# Fitting a minibinder to the acidic and aromatic surface of a bacterial acetyltransferase domain

The site on this bacterial N-acetyltransferase domain-containing protein posed a mixed chemical problem. Acidic loops and exposed backbone lay alongside a tryptophan and other aromatic side chains, so a partner had to cover nonpolar surface without leaving polar groups stranded away from water.

Target sequence: MALTIRAADAADLPGLRALFLATRRETYPWLAPDSLREADLDAQTEGERLWVALGAGDELAGFVSLWQPDGFIHHLYVGRDWRRQGVARALLRALPGWPATRYRLKCLRRNAAALAFYQACGFVEMGAGTGEDGDYLLLESRGDLPLGAEA

Starting minibinder, 93 residues: MSDIERAAREVAEELADLAAAGESPEEIARRFGASIRRDDPLSIDGESFKLVFRYRGFRIVAILYADGSVSVAAFMADENEAYRVNRPLRPRQ

Here is the predicted structure of the unmutated complex.
């Protein structure tokens, strides 16, 4: 599979909003449908850097958002039809200074698939907590691991 | 130090001082004319808030953490380039 990874630009926003909304509806099915909005992407990523992964025909496959002052990966979303094809790993590899620069993220404890993916990418547990969306683990990148990780 | 770096440092110091003085994120947002939203917390033990406002002609995006620490990015008004100032968020221990 050929992926193009690049910084997002304004032309990407409509697709990013749609992917963001679709992913959030999948993640939070208990929320009223009209409580989730495409524009929430803009608010949640204000001040963050975004990269996109594009597949065949320049179809948006996923994106990552980074609050760079703290090295915090805020969102790492891969479209349903693009999962388990290396998209998330390719996005991580595009982050500045990866893998030598350390990055942190929160992963819901119940999301076993994402947790396994992050561990395969070299993230280790740094802590745990409870937030609005449930129990989470704080993970930190500690290097790059061999190919075989998929998201 | 460039003007954007100085502005970012001044903002970070002022926000941290206000938080240390016990002002709520909403009170702080009002002082700066900031929009405020709850953000995904970066700490393991609290909530954080994202403030967006203008300061000395720069666009400021700041995160206030429950422990009183502050993280700031400052941008030229018409660009996505950022000058970043980190106050220690929390001990990384």
């Amino acid at each position: 599979m050929a992926l193009t990874i690049r910084a997002a630009d304004a032309a990407d926003l409509p697709g990013l909003r749609a992917l963001f909304l679709a992913t959030r509806r999948e993640t939070y099915p208990w929320l009223a449908p009209d409580s989730l909005r495409e524009a929430d992407l803009d608010a949640q990523t204000e001040g963050e850097r975004l990269w996109v992964a594009l597949g065949a025909g320049d179809e948006l496959a996923g994106f990552v958002s980074l609050w760079q002052p703290d090295g915090f990966i805020h969102h790492l979303y891969v479209g349903r039809d693009w999962r388990r094809q290396g998209v998330a790993r390719a996005l991580l590899r595009a982050l500045p200074g990866w893998p030598a620069t350390r990055y942190r993220l929160k992963c819901l404890r119940r999301n076993a698939a994402a947790l396994a993916f992050y561990q395969a990418c070299g993230f280790v547990e740094m802590g745990a907590g409870t937030g609005e969306d449930g129990d989470y683990l704080l993970l930190e990148s500690r290097g790059d691991l061999p190919l075989g990780a998929e998201a | 130090m460039s003007d954007i770096e100085r502005a970012a440092r001044e903002v970070a110091e002022e926000l941290a001082d206000l938080a240390a003085a016990g002002e709520s994120p909403e009170e702080i947002a009002r002082r700066f004319g900031a929009s405020i939203r709850r953000d995904d917390p970066l700490s393991i033990d609290g909530e954080s808030f994202k403030l967006v406002f203008r300061y000395r002609g720069f666009r400021i995006v700041a995160i206030l953490y429950a422990d009183g620490s502050v993280s700031v990015a400052a941008f030229m008004a018409d660009e996505n380039e950022a000058y970043r100032v980190n106050r220690p968020l929390r001990p990384r221990q």

All structures and shifts in binding described here came from computation, not experiment. Each step applied one or more swaps to the parent, the best design up to that point. Residues belong to the binder unless assigned to the target.

## Step 1: S43W, V61K and R84Q

Together, S43W, V61K and R84Q gave a large predicted loss. In the parent, the loop backbone at S43 hydrogen-bonded to target K106, V61 in strand 3 lay against target E46, G47 and W67, and R84 rested on target Q68 and P69. The variant could not be placed reliably. Burying lysine in the valine's niche may have been costly, but no swap was tested alone.

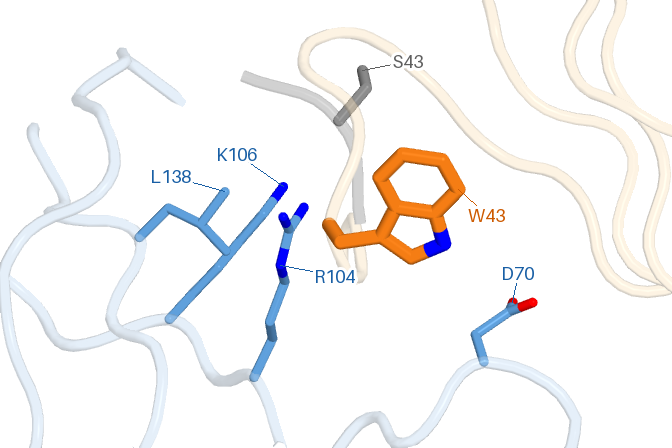
S43W overlaid on the parent's pose near target K106 and L138, with the old side chain gray, the new one orange and target residues blue. Each close-up shows one of several predicted models, with close polar atoms joined by dashes; the description keeps to bonds found in a majority of the models.

## Step 2: D40N, A73E and F75Y

A large predicted loss followed D40N, A73E and F75Y. Loop residue D40 had touched target H74, while A73 and F75 in strand 4 had met target W67 and G47, respectively. No dependable binding geometry emerged. A carboxylate pressed against the tryptophan was one plausible cause.

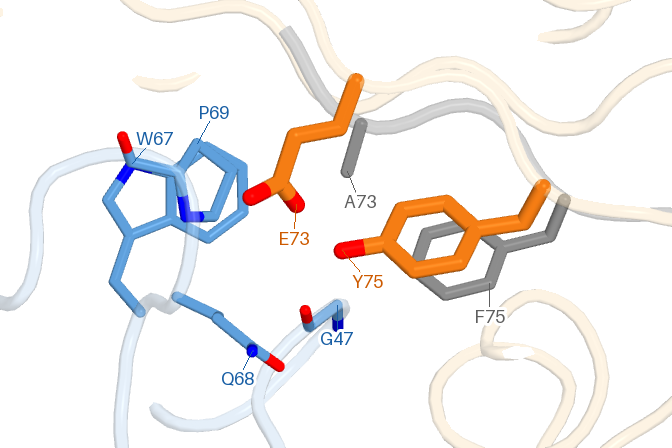
A73E and F75Y superimposed on the parent's pose, with target G47, W67, Q68 and P69.

## Step 3: K50D, S71Y and F75I

Combining K50D, S71Y and F75I brought a large predicted loss. From strand 2, K50 had bonded to the backbone of target Q44 and E46 and formed a salt bridge with target E48, while S71 had hydrogen-bonded to target W67 and D70. Aspartate would be expected to repel that acidic loop, though the variant had no trustworthy pose to inspect.

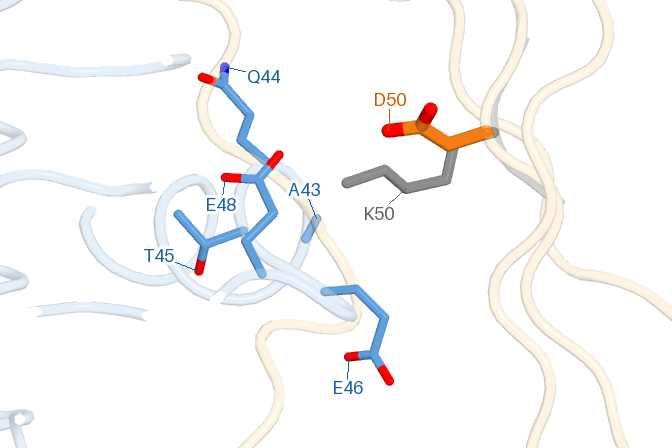
K50D drawn on the parent's pose beside target Q44, E46 and E48.

## Step 4: L42A, I63M and N86D

L42A, I63M and N86D left predicted binding about level and were not kept. The binder shifted, with A42 settling against target F72 and M63 preserving the contact with target W67. D86 gave up the asparagine's hydrogen bond to the backbone of target P69, as expected of a side chain with no donor.

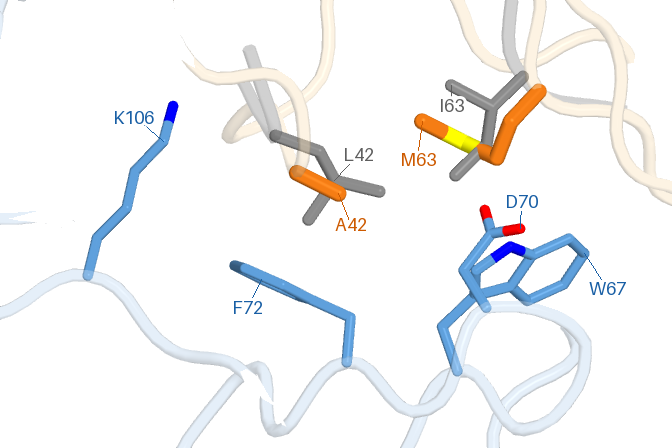
L42A and I63M among target W67, D70, F72 and K106.

## Step 5: V52F

V52F produced a predicted loss. Both side chains lay against target E46 from strand 2, but with phenylalanine present, V61 no longer reached that glutamate. The ring may have crowded its neighbour, a cost that a new bond from R37 to the backbone of target A43 apparently did not repay.

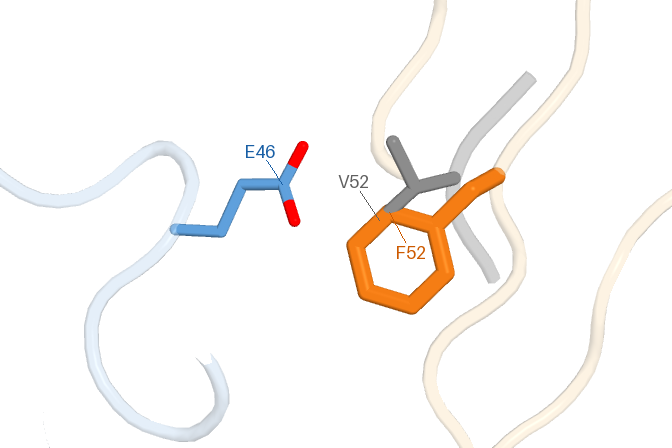
V52F next to target E46.

## Step 6: P41W

With P41W, the prediction was essentially unchanged. The loop kept its backbone bond to target K106, and the indole added contact with target H74. As the binder shifted, D40 also bonded to target K106 but approached the negative charge of target E132, while R37 left target A43 and N86 lost its hydrogen bond. These effects may have cancelled, and the parent stayed.

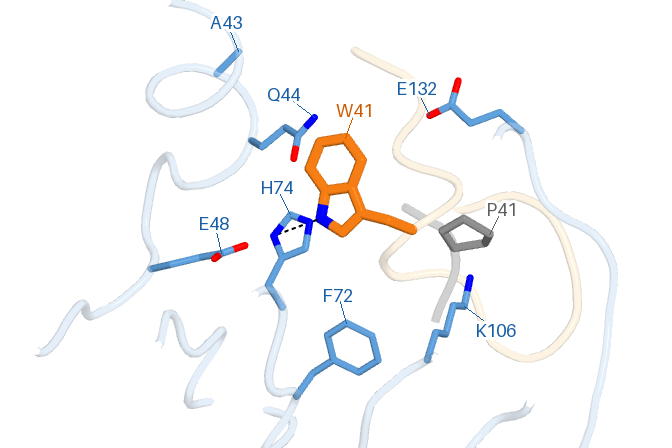
P41W with target F72, H74, K106 and E132.

## Step 7: K50M

K50M alone caused a large predicted loss. Methionine has roughly lysine's reach but lacks the ammonium group that had engaged target E48 and the backbone of target Q44 and E46. No credible complex was modelled, suggesting that the charged, hydrogen-donating tip was what mattered.

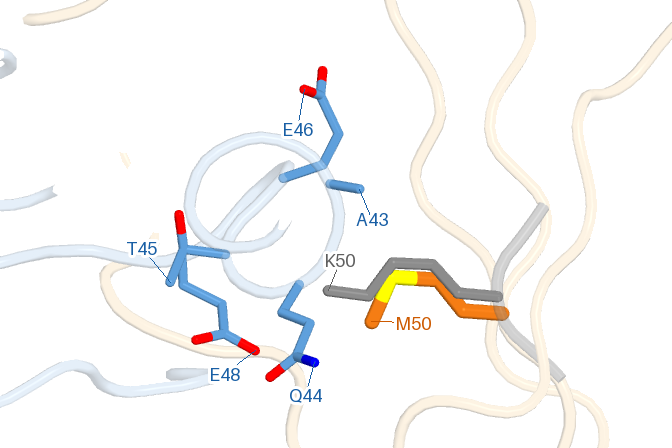
K50M placed on the parent's pose near target Q44, E46 and E48.

## Step 8: R37T

R37T made no appreciable predicted difference and was set aside. The arginine in strand 1 had leaned on target A43, whereas threonine found no lasting partner. Elsewhere, Y65 and S71 lost their bonds to target D70, while Y65 and L42 picked up target W67. The arginine's contact appeared dispensable.

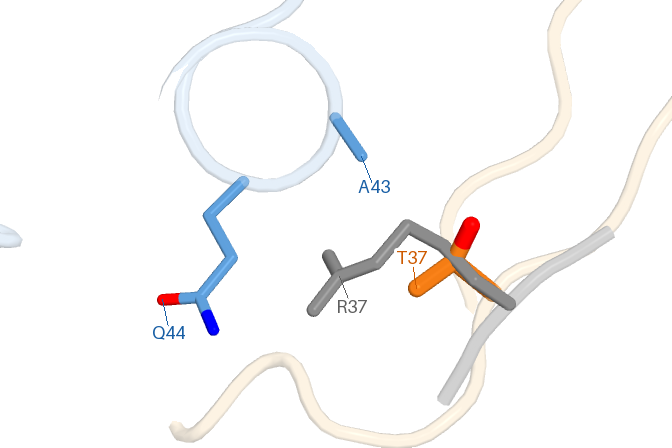
R37T beside target A43 and Q44.

## Step 9: S71K

The outcome of S71K was a predicted loss. Serine in strand 4 had hydrogen-bonded to target W67 and D70; lysine instead lay along target W67 and P69 and paired with the aspartate. The binder moved, breaking the salt bridge between K50 and target E48 and lifting R84 off target Q68 and P69. Accommodating the longer chain probably cost more than its ion pair returned.

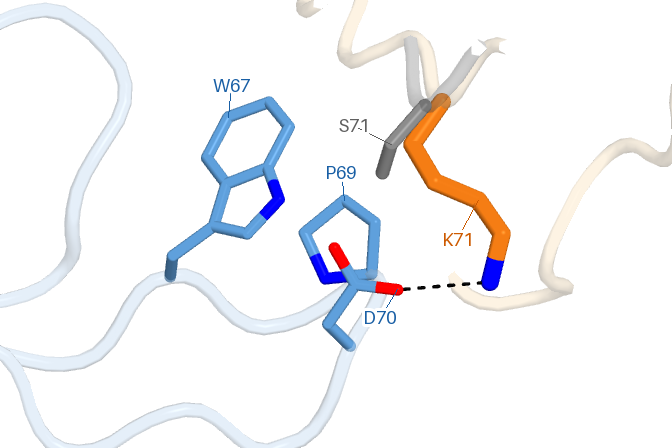
S71K with target W67, P69 and D70.

## Step 10: R37K, F75Y and R92I

R37K, F75Y and R92I led to a large predicted loss. K37 only grazed target A43, and position 92 had no stable contact before or after. The new hydroxyl of Y75 bonded to the backbone of target G47, but K50 lost its links to target Q44 and E48. That disturbance may have contributed, although it could not be assigned to one swap.

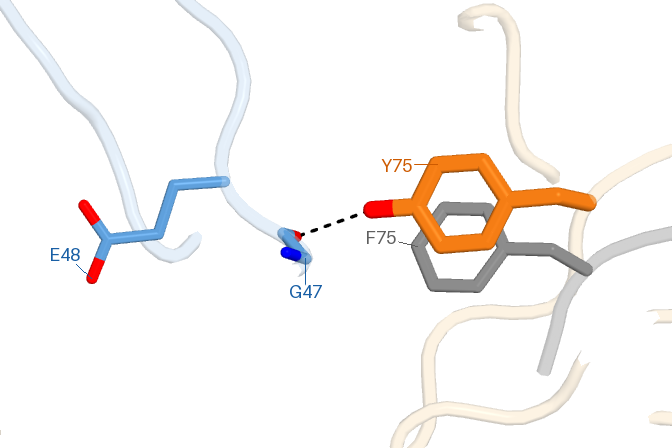
F75Y alongside target G47 and E48.

## Step 11: K50A

For K50A, the predicted loss was large. A methyl group could neither reach the backbone of target Q44 and E46 nor pair with target E48, and the binder found no convincing position. Since both alanine and methionine fared badly, missing polar chemistry seemed a likelier explanation than size.

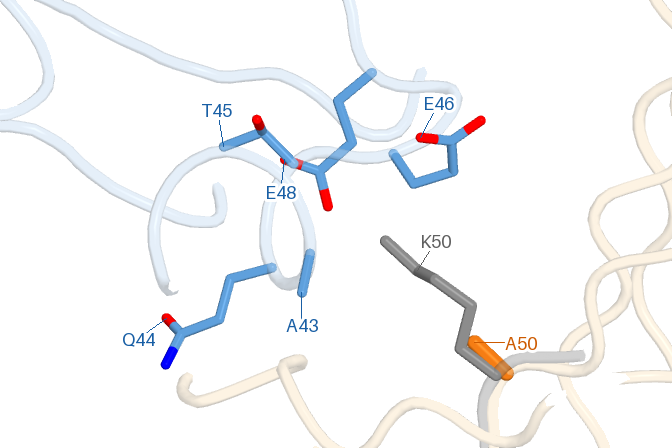
K50A mapped onto the parent's pose, facing target Q44, E46 and E48.

## Step 12: P41E, V72I and A73M

P41E, V72I and A73M delivered a predicted gain, and all three entered the new parent. E41 retained the backbone bond to target K106 and added a salt bridge to target R24 and a hydrogen bond to target H74, despite sitting near acidic target D133. M73 extended the alanine's coverage of target W67 to target P69, while position 72 remained marginal.

In the adjusted pose, L42 reached target W67 and R84 moved clear of the positive charge of target R49. Either polar pairing or fuller nonpolar coverage could have driven the gain.

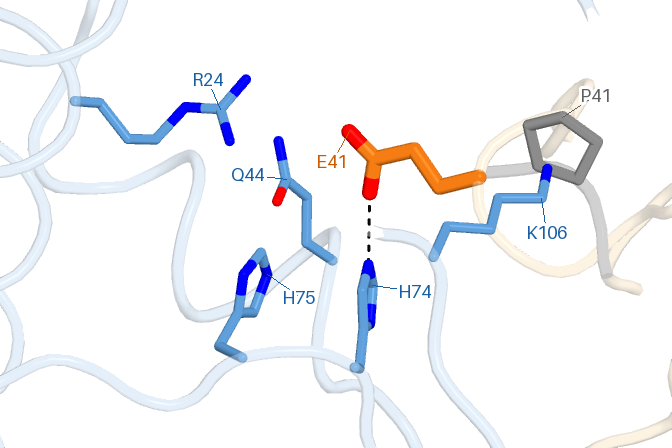
P41E surrounded by target R24, Q44, H74, H75 and K106.

## Step 13: R37I, Y65F and I72E

Against the new parent, R37I, Y65F and I72E registered a predicted loss. I37 made firmer contact with target A43, and E72 stayed peripheral. Removing the hydroxyl of Y65 in strand 3 eliminated its hydrogen bond to target D70, while E41 let go of target H74 and K106. Either loss of polar contact might have been responsible.

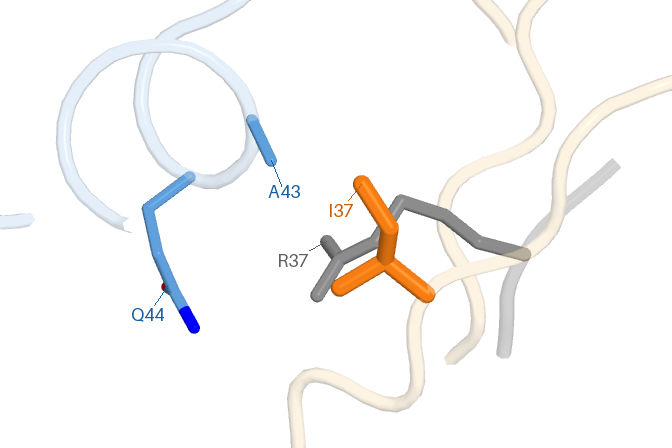
R37I near target A43 and Q44.

## Step 14: F75S

F75S yielded a predicted gain and was carried forward. The phenyl ring had rested on target G47, whereas serine made no persistent contact. Elsewhere, S71 and A82 closed onto target P69 and R84 formed a salt bridge with target D70, though K50 lost its bond to target Q44 and S71 its bond to target D70. Removing bulk probably let the sheet settle more favorably.

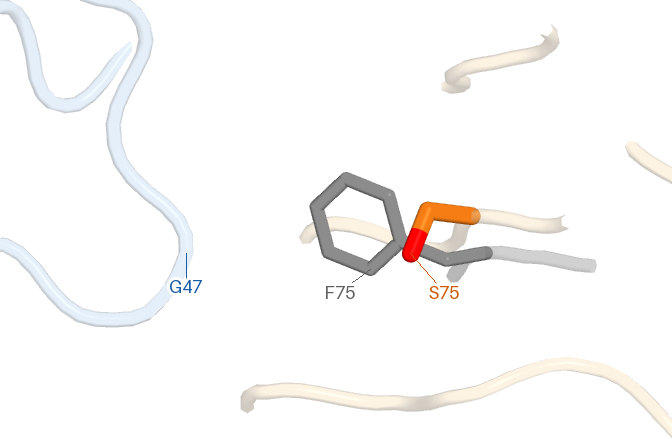
F75S opposite target G47.

## Step 15: R37L, K50T and I63M

Introducing R37L, K50T and I63M resulted in a large predicted loss. In this parent, R37 and K50 bonded to the backbone of target A43 and E46, respectively, and I63 touched target W67. The variant's placement was too uncertain to interpret. K50T was the likeliest cause, since I63M and a different swap at position 37 had appeared in neutral steps.

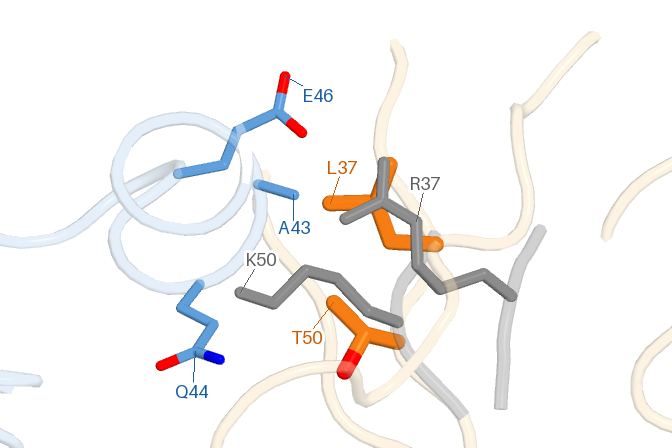
K50T and R37L overlaid on the parent's pose, with target A43, Q44 and E46.

## Step 16: I44L

Neither a predicted gain nor a loss came of I44L. Loop residue I44 had bonded through its backbone to target Y136 and nestled against target L138; leucine merely brushed target K106 and Y136. The thinner contacts did not explain the level result, and isoleucine stayed.

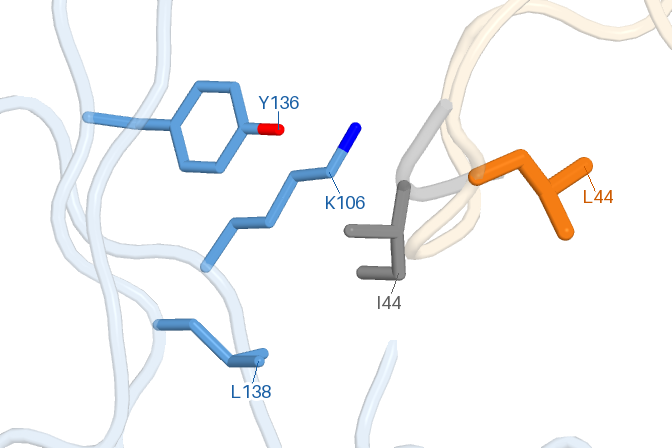
I44L with target K106, Y136 and L138.

## Step 17: I72V

The reversion I72V was predicted to be neutral, so the parent kept isoleucine. Both residues only skimmed target W67 and P69, although Y65 gained a bond to that tryptophan. This suggested that the gain in step 12 had come from P41E, A73M or both.

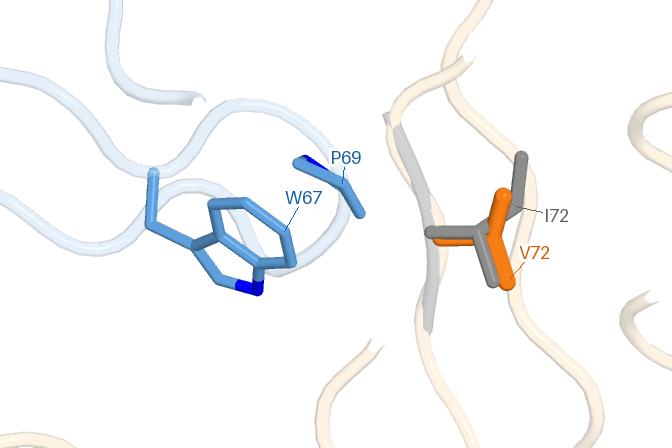
I72V near target W67 and P69.

## Step 18: D40E

Predicted binding held steady with D40E, which was not adopted. The longer side chain touched target E132, still placing like charges together, and the backbone bond to target K106 disappeared. Acid length seemed to matter little at this loop position.

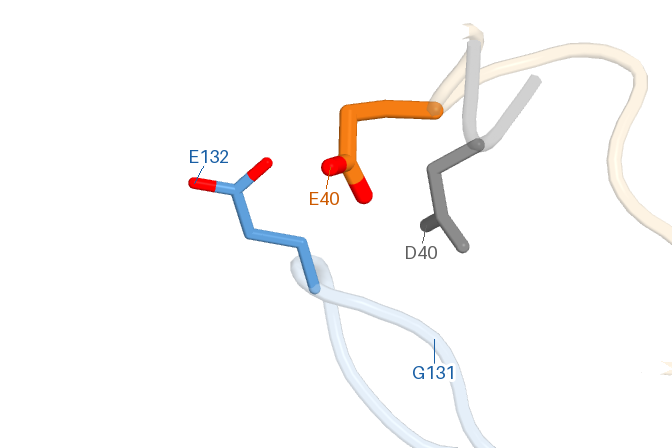
D40E beside target G131 and E132.

## The design with P41E, V72I, A73M and F75S

The best design overall came from step 14. Its four swaps amounted to a large predicted gain over the start, and its interface was modelled with confidence.

Final sequence: MSDIERAAREVAEELADLAAAGESPEEIARRFGASIRRDDELSIDGESFKLVFRYRGFRIVAILYADGSVSIMASMADENEAYRVNRPLRPRQ

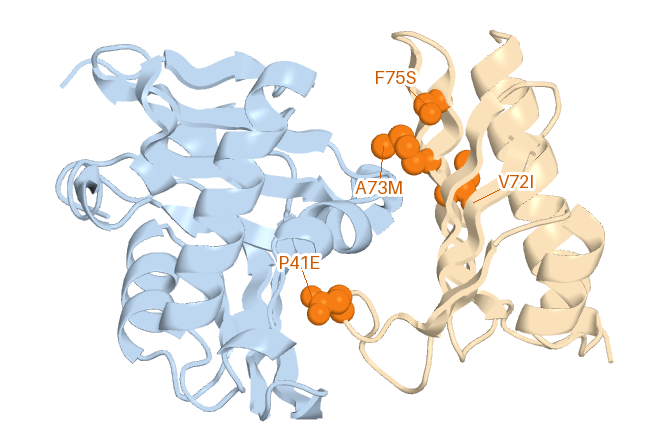
The whole final complex, with the target pale blue, the binder pale orange and the side chains from P41E, V72I, A73M and F75S as orange spheres.

## What this target wants from a binder

The predictions most clearly favored lysine at position 50, donating a hydrogen bond to the backbone of target E46, with R59 pairing with that glutamate's side chain. Around target W67 and P69, they favored nonpolar coverage from L42, V61, I63 and M73, alongside a small serine at 71. Target D70 was met by the hydroxyl of Y65 and the charge of R84.

The loop from 40 to 44 held target K106 and Y136 through backbone bonds and tolerated several side-chain changes. Glutamate at 41 suited target H74, though its benefit was never separated from that of methionine at 73. At 75, serine was preferred to phenylalanine despite making less contact.

The predictions argued against replacing K50, enlarging V52 to an aromatic ring or lengthening S71 to lysine. Charges at 61 or 73 and removal of the Y65 hydroxyl also looked unfavorable, but that evidence came only from combined swaps.